# Reshaping a minibinder against a Sphingomonas aldehyde-activating protein

Let's begin with the surface our binder covers. It belongs to an aldehyde-activating protein from an unclassified Sphingomonas, and it brings together a helix near the end of the chain, a short helical turn, bits of strand and neighbouring loops. Much of it is nonpolar, with acidic side chains scattered through it.

Here is the target, possibly one domain of the protein: MPFLLPIEGGCRCGRIRFRIDATPMMTMACHCRGCQQMSGSAFSLNVAVPSAALIVTQGEPVIGGLHGEQVRHHHCDHCKSWLFTRIEPDPGFANVRVGALDTPEPFAPFIETWTDEALPWAMTPARHRYPQFPPAEAFGPLLADYAATQAG

And here is the starting design, a helical minibinder of 84 residues: GSVEDAVVRLVNEDPKAKQDLVNLYILIAAYKATGAAFTRDEIGKRAKRFAEKYGLTELEVTEENAEEVFDLLERAFDRVFKGQ

Every structure and every effect on binding we discuss is computed, not measured. A script chooses the edits, and each variant is built from the running best and compared with it. Residues belong to the binder unless I assign them to the target.

## 1. Edits spread along the chain

Lys16→Glu, Asn23→His, Ala36→Asp and Lys82→Leu together are predicted to boost binding. Asp36, in the loop between helices 2 and 3, reaches target Ala22, which the alanine did not. Nearby, Thr34 gains target Thr23, and Phe38 gains target Asp21 and Ala53. His23 keeps its predecessor's contact with target Pro91, Leu82 stays against target Glu137, and position 16 remains off the interface. A closer fit around the loop may explain the gain, though no edit can claim it alone. This becomes the running best.

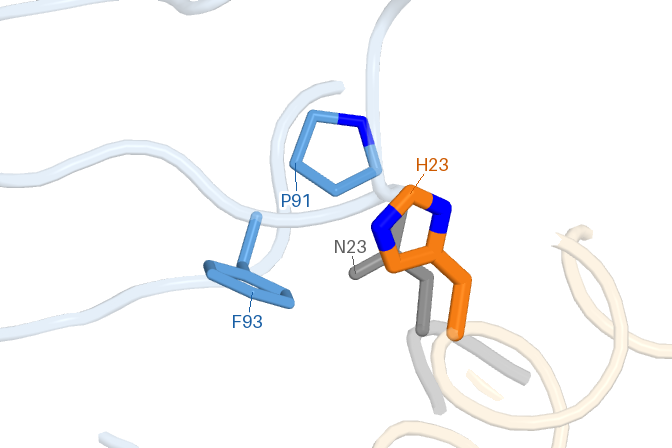
Asn23→His beside target Pro91 and Phe93, with the old side chain gray, the new one orange and target residues blue. Throughout, dashed lines are the polar contacts of just the one model drawn; the discussion ignores those that don't recur across predictions.

## 2. Position 77 in helix 4

With Phe77→Leu, predicted affinity falls. The phenylalanine lies against target Ala136 and Glu137, and leucine holds neither. Helix 2 suffers too: Val22, Tyr25 and Ile26 lose target Ala136, Gly140 and Phe93, respectively. Perhaps the shorter, branched side chain changes how both helices sit. We keep phenylalanine.

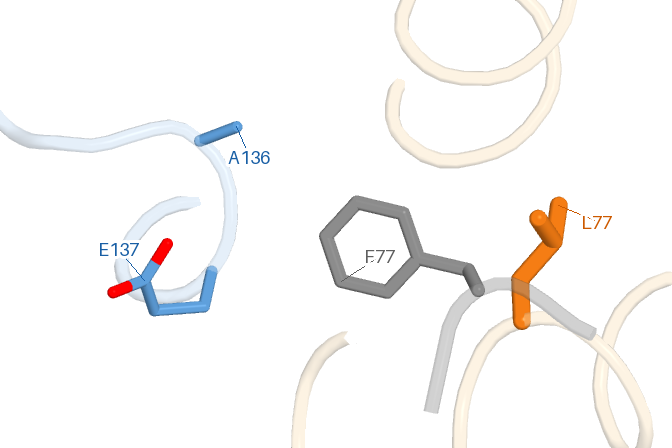
Phe77→Leu with target Ala136 and Glu137.

## 3. Edits in three helices

Ala29→Ile, Arg46→Leu, Phe81→Met and Leu82→Met leave predicted affinity about level. Leucine gives up arginine's salt bridge and backbone hydrogen bond to target Asp90, while staying against target Pro91. Met81 only brushes target Ala136, where phenylalanine rested, and Met82 retains target Glu137. Meanwhile, Ile29 settles against target Gly140 and Leu143, which alanine merely grazed. Gains may be offsetting losses, and the running best stands.

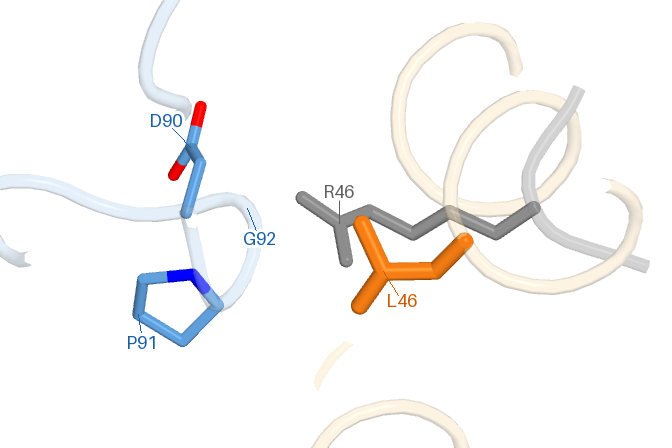
Arg46→Leu beside target Asp90, Pro91 and Gly92.

## 4. Neighbours in helix 2

Ile26→Asn with Leu27→Phe is predicted to diminish binding sharply. Ile26 had been nestled against target Phe93 and Phe139, and Leu27 against target Gly92. Now the binder cannot be placed reliably, so there are no new contacts to read. A polar amide is probably a poor partner for those aromatic rings, and the bulkier Phe27 may also crowd the target's loop.

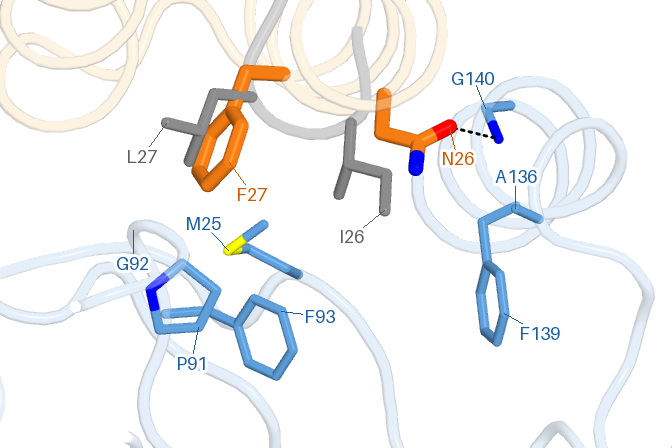
Ile26→Asn and Leu27→Phe amid target Met25, Pro91, Gly92, Phe93, Ala136, Phe139 and Gly140.

## 5. Helices 2 and 3

Predicted affinity falls steeply with Leu27→Trp, Ala29→Leu, Ala33→Ile and Glu42→Gln. Again, no trustworthy arrangement of the complex emerges. Leu27 was already against target Gly92, and the alanines skimmed the target helix around Leu143, so enlarging all three may overfill the space. Glutamine removes a negative charge near target Asp90, which ought to be welcome, but we cannot separate its effect.

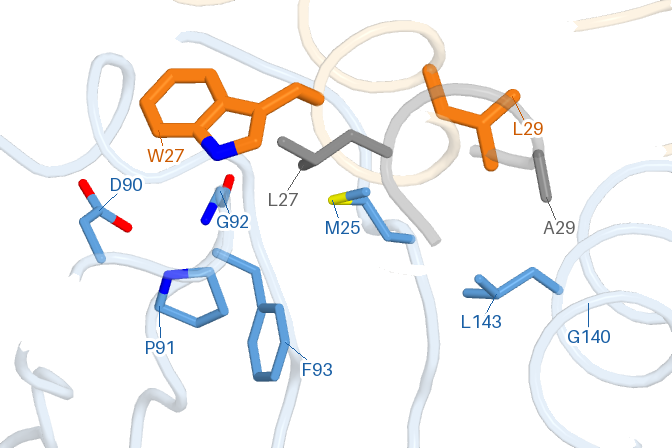
Leu27→Trp and Ala29→Leu among target Met25, Asp90, Pro91, Gly92, Phe93, Gly140 and Leu143.

## 6. Loop position 36

Asp36→Ile is predicted to diminish binding. Isoleucine touches target Thr23 in place of target Ala22. Thr34 loses target Thr23, and Phe38 shifts from target Asp21 and Ala53 toward target Met25 and Pro50. This undoes contacts that appeared in variant 1, suggesting that aspartate helps position the loop. Aspartate stays.

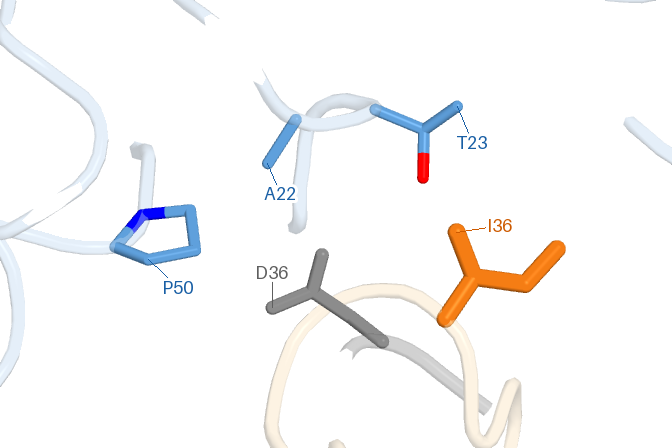
Asp36→Ile near target Ala22, Thr23 and Pro50.

## 7. Position 70 in helix 4

Phe70→Tyr makes predicted affinity rise. The edit adds just a hydroxyl, and neither ring makes lasting contact with the target. An effect within the binder is possible, but the contacts don't explain the result. We carry Tyr70 into the running best.

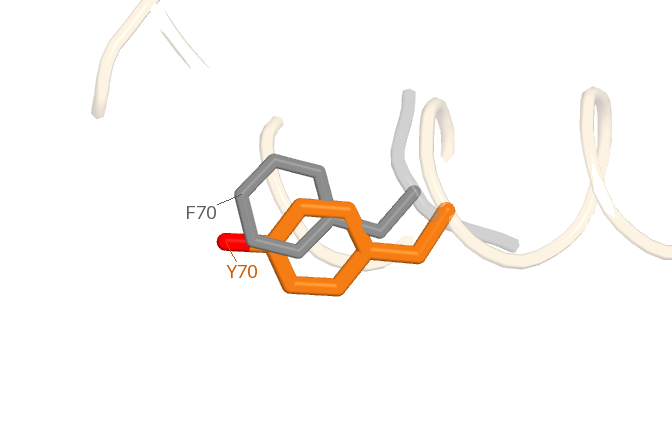
Phe70→Tyr, with no target residue near enough to draw.

## 8. Neighbours in helix 3

The pair Glu42→Tyr and Ile43→Ala is predicted to boost binding. Glutamate had no stable partner on the target. Tyrosine lies against target Pro50, Ala52 and Gly92 and hydrogen-bonds to target Ser51 and Asp90: a ring for the nonpolar surface, a hydroxyl for the polar groups beside it. Elsewhere, Asp36 gains a hydrogen bond to the backbone of target Thr23, His23 reaches target Phe93, and Leu27 trades target Gly92 for Pro50.

Position 43 stays out of contact, so tyrosine is the likelier cause, although it is not tested alone. Both edits join the running best.

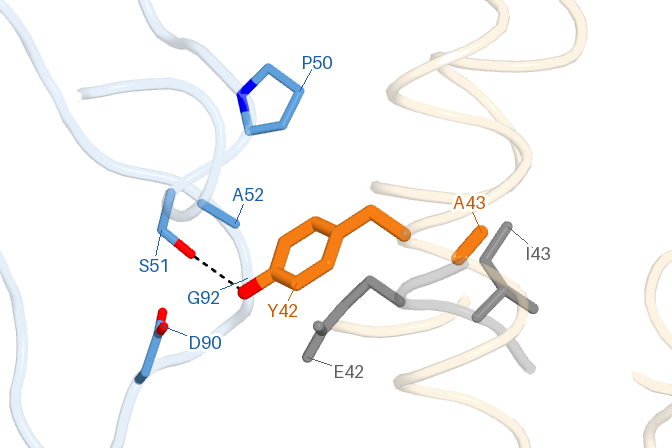
Glu42→Tyr and Ile43→Ala with target Pro50, Ser51, Ala52, Asp90 and Gly92.

## 9. Positions 33, 42, 81 and 82

Combine Ala33→Lys, Tyr42→Ser, Phe81→Asn and Leu82→Phe, and predicted affinity falls a long way. The binder's placement becomes uncertain. Serine has a hydroxyl, but lacks tyrosine's reach and its ring against target Pro50. Lysine brings charge toward target Leu143, asparagine replaces the ring on target Ala136, and Phe82 adds bulk by target Glu137. Any of these could contribute.

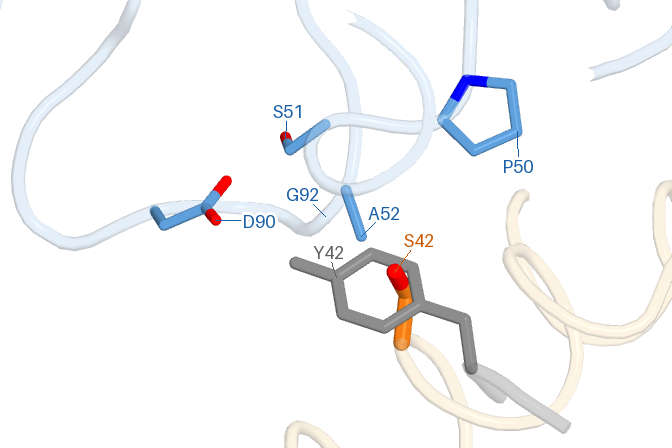
Tyr42→Ser with target Pro50, Ser51, Ala52, Asp90 and Gly92.

## 10. Two sites along helix 2

Val22→Asn and Ala33→Leu are together predicted to diminish binding. Leu33 keeps target Leu143 and adds target Ala144, but Asn22 only grazes target Ala136, where valine sat snugly. Tyr25 and Phe77 also lose their hold on that target helix. Extra bulk at one site, or polarity at the other, may disturb the fit.

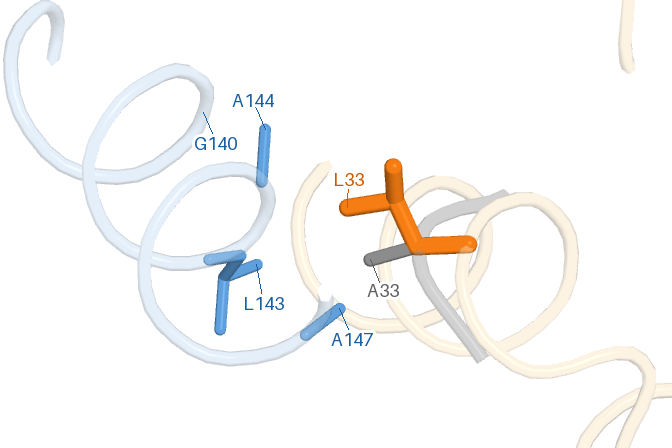
Ala33→Leu facing target Gly140, Leu143, Ala144 and Ala147.

## 11. Helix 2 and the loop

For Tyr25→Arg with Asp36→Asn, the fall in predicted affinity is large. Tyrosine covers target Gly140, where the absence of a side chain leaves room for a flat ring, whereas arginine hardly reaches it. Asparagine keeps target Ala22 but loses aspartate's hydrogen bonds to the backbone and side chain of target Thr23. The shapes are similar, yet a neutral amide is a weaker acceptor than a carboxylate. Both losses may count.

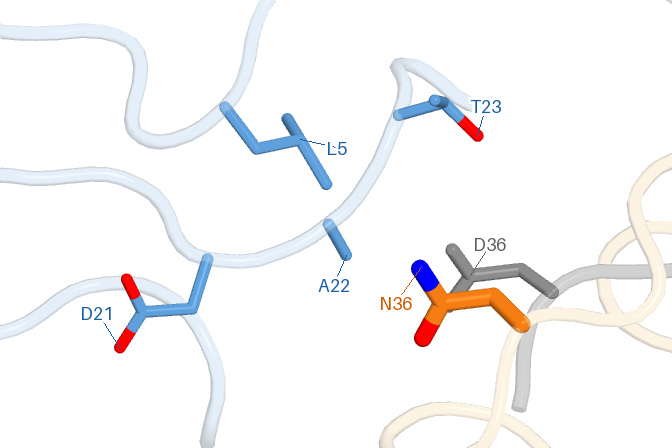
Asp36→Asn near target Leu5, Asp21, Ala22 and Thr23.

## 12. Positions 29, 33, 38 and 42

Ala29→Thr, Ala33→Glu, Phe38→Trp and Tyr42→Phe are predicted to diminish binding greatly. Phe42 preserves the ring contacts but, without a hydroxyl, cannot hydrogen-bond to target Ser51 and Asp90. Trp38 exchanges target Asp21 for Pro50. Thr29 rests on target Gly140 and Leu143, while Glu33 leaves target Leu143 for Ala144. Lost hydrogen bonds and polar groups on a nonpolar helix face are both plausible costs.

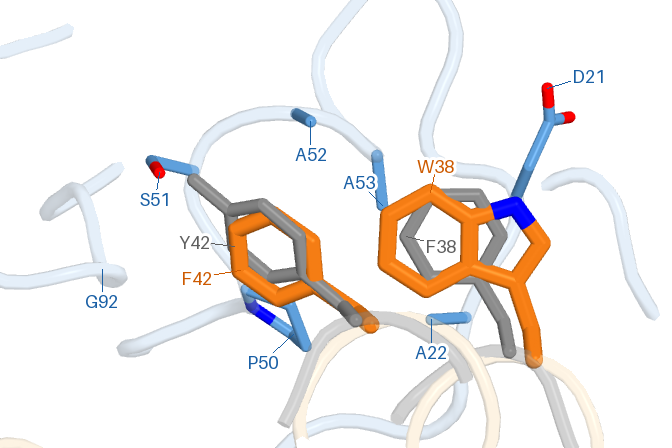
Phe38→Trp and Tyr42→Phe with target Asp21, Ala22, Pro50, Ser51, Ala52, Ala53 and Gly92.

## 13. Positions 23 and 29

Predicted affinity falls after His23→Met and Ala29→Phe. Methionine keeps histidine's partners, target Pro91 and Phe93, and Phe29 makes fuller contact with target Gly140 and Leu143 than alanine does. These contacts offer no clear reason for the decline. Touching more of the target does not guarantee a better prediction.

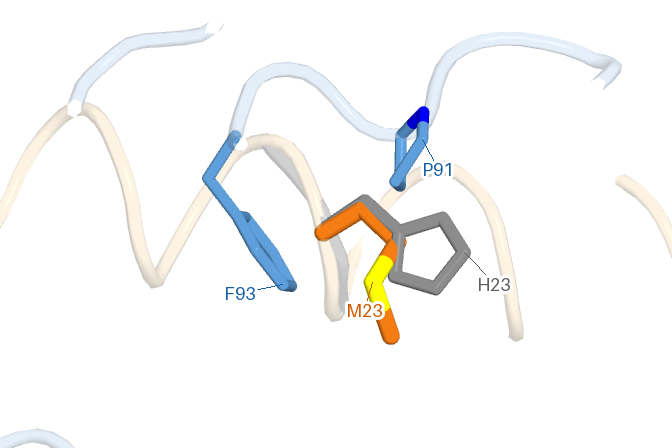
His23→Met beside target Pro91 and Phe93.

## 14. Position 30 in helix 2

Ala30→His brings little change in predicted affinity. Histidine retains target Met25 and reaches target Thr23, hydrogen-bonding to its backbone. However, Thr39 loses target Pro50, and Arg46 fits less closely against target Asp90. There seems to be room for a larger residue here, without a net benefit, so we keep alanine.

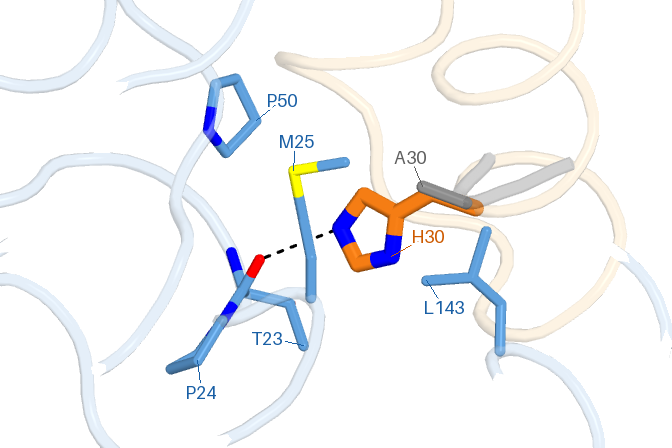
Ala30→His among target Thr23, Pro24, Met25, Pro50 and Leu143.

## 15. Positions 25 and 36

Tyr25→Leu plus Asp36→Thr sends predicted affinity down sharply. Neither new side chain keeps hold of the target, so the cover over target Gly140 and Asp36's hydrogen bonds to target Thr23 both disappear. Thr34 and Phe38 lose contacts with that target loop as well. As in variant 11, these positions change together, and only position 36 has a separate test, in variant 6.

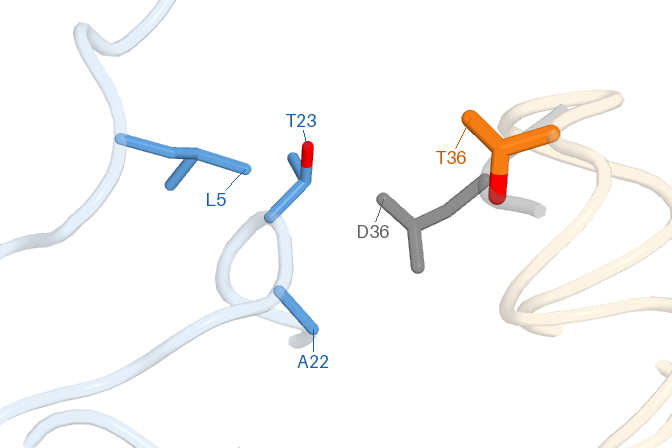
Asp36→Thr near target Leu5, Ala22 and Thr23.

## 16. Helix 4 again

Phe77→Met leaves predicted affinity essentially unchanged. Like leucine earlier, methionine loses target Ala136 and Glu137, so those contacts cannot alone explain variant 2. This time Val22 and Ile26 keep their partners, although Tyr25 again loses target Gly140, and Phe81 takes over target Glu137 from Leu82. Flexible methionine may be easier to accommodate, but the surrounding design has also changed. The running best keeps Phe77.

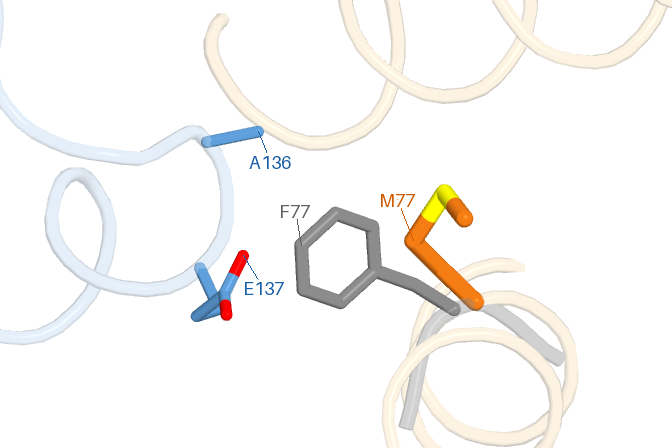
Phe77→Met with target Ala136 and Glu137.

## 17. Position 4 in helix 1

With Glu4→Ala, predicted affinity holds steady. Neither side chain engages the target, and removing this charge appears to matter little. The edit is not carried forward.

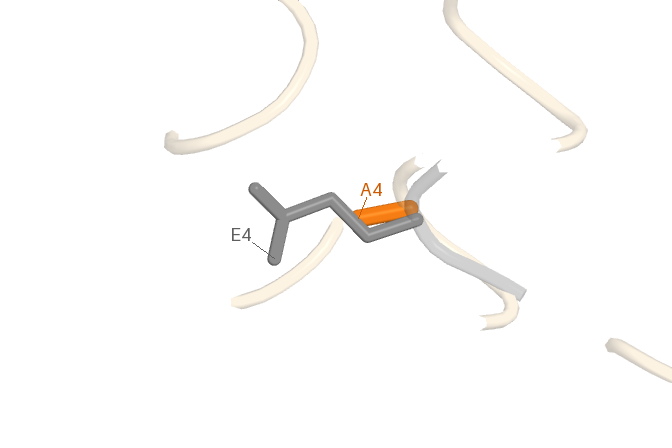
Glu4→Ala, with no target residue within drawing range.

## 18. Helices 3 and 4

Phe38→Trp, Tyr42→Phe, Phe81→Ala and Leu82→Phe are predicted to diminish binding. Trp38 again swaps target Asp21 for Pro50, and Phe42 again forfeits the hydrogen bonds to target Ser51 and Asp90. Ala81 falls short of target Ala136, while Phe82 keeps target Glu137. The decline is smaller than in variant 12, which shares the helix 3 edits. That hints that its polar residues at 29 and 33 carry an additional cost.

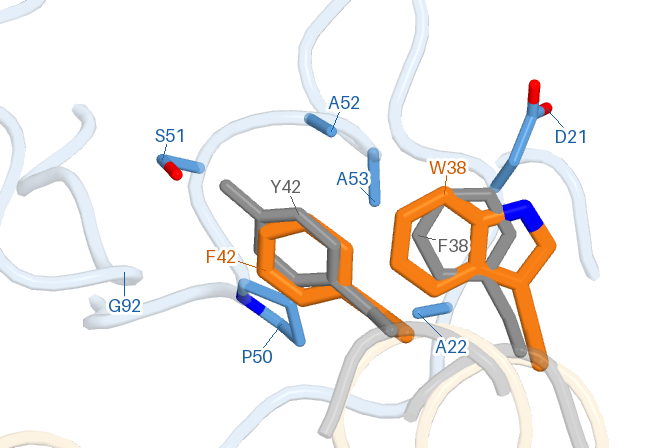
Phe38→Trp and Tyr42→Phe beside target Asp21, Ala22, Pro50, Ser51, Ala52, Ala53 and Gly92.

## 19. The middle of helix 2

Ile26→Ala with Leu27→Ala causes a steep fall in predicted affinity. The complex no longer has a dependable predicted arrangement. Methyl groups presumably cannot fill the space that isoleucine occupied against target Phe93 and Phe139, or leucine against target Pro50. Together with variant 4, this suggests the pair anchors the interface, without telling us which member matters more.

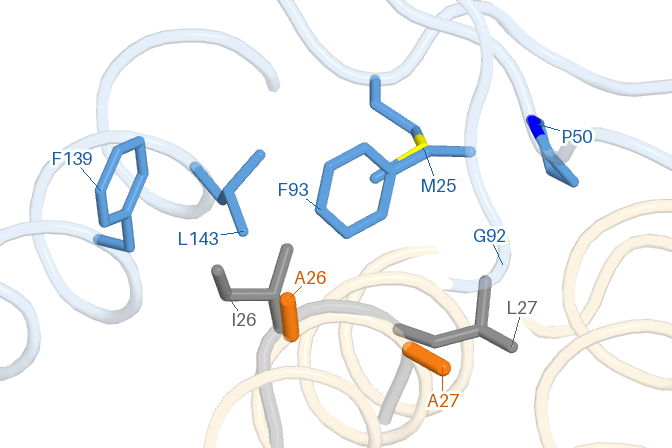
Ile26→Ala and Leu27→Ala, laid onto the earlier design's pose, with target Met25, Pro50, Gly92, Phe93, Phe139 and Leu143.

## What this target asks of a binder

The overall best is variant 8, carrying Lys16→Glu, Asn23→His, Ala36→Asp, Glu42→Tyr, Ile43→Ala, Phe70→Tyr and Lys82→Leu. Its interface is modelled with confidence, and its predicted affinity is far above the starting design's.

Here is its sequence: GSVEDAVVRLVNEDPEAKQDLVHLYILIAAYKATGDAFTRDYAGKRAKRFAEKYGLTELEVTEENAEEVYDLLERAFDRVFLGQ

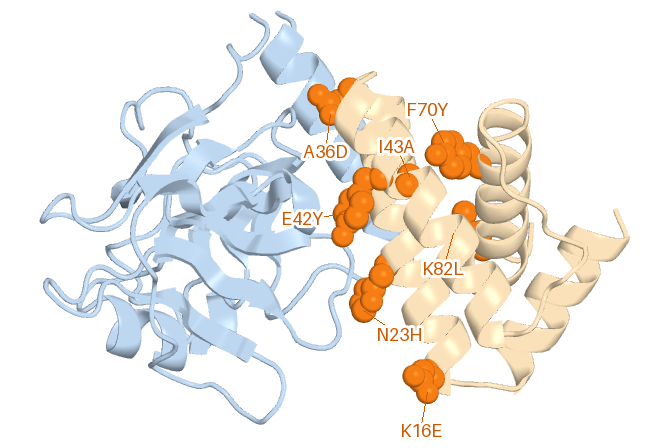
The final complex, with the target pale blue, the binder pale orange and side chains that differ from the start as orange spheres.

The predictions favor a nonpolar centre of well-matched size: Ile26 against target Phe93 and Phe139, and Leu27 against target Pro50. Along the target's helix, they favor Val22 and Phe81 by Ala136, the Tyr25 ring over Gly140, and a small Ala33 by Leu143, though these preferences come from combined edits. Position 77 accepts phenylalanine or methionine.

Around that centre, they favor well-placed polar groups. Asp36 hydrogen-bonds to target Thr23, with Phe38 seated nearby. Tyr42 offers its ring to target Pro50 and its hydroxyl to target Ser51 and Asp90. Arg46 adds a salt bridge to target Asp90, though one variant loses it without a net cost. Away from the target, Tyr70 is preferred for reasons the contacts don't reveal.

The predictions argue against shrinking the central pair or making it polar, crowding helix 2 with several large side chains, putting charge at 33 or leucine at 77, and giving up the hydrogen bonds of Asp36 and Tyr42.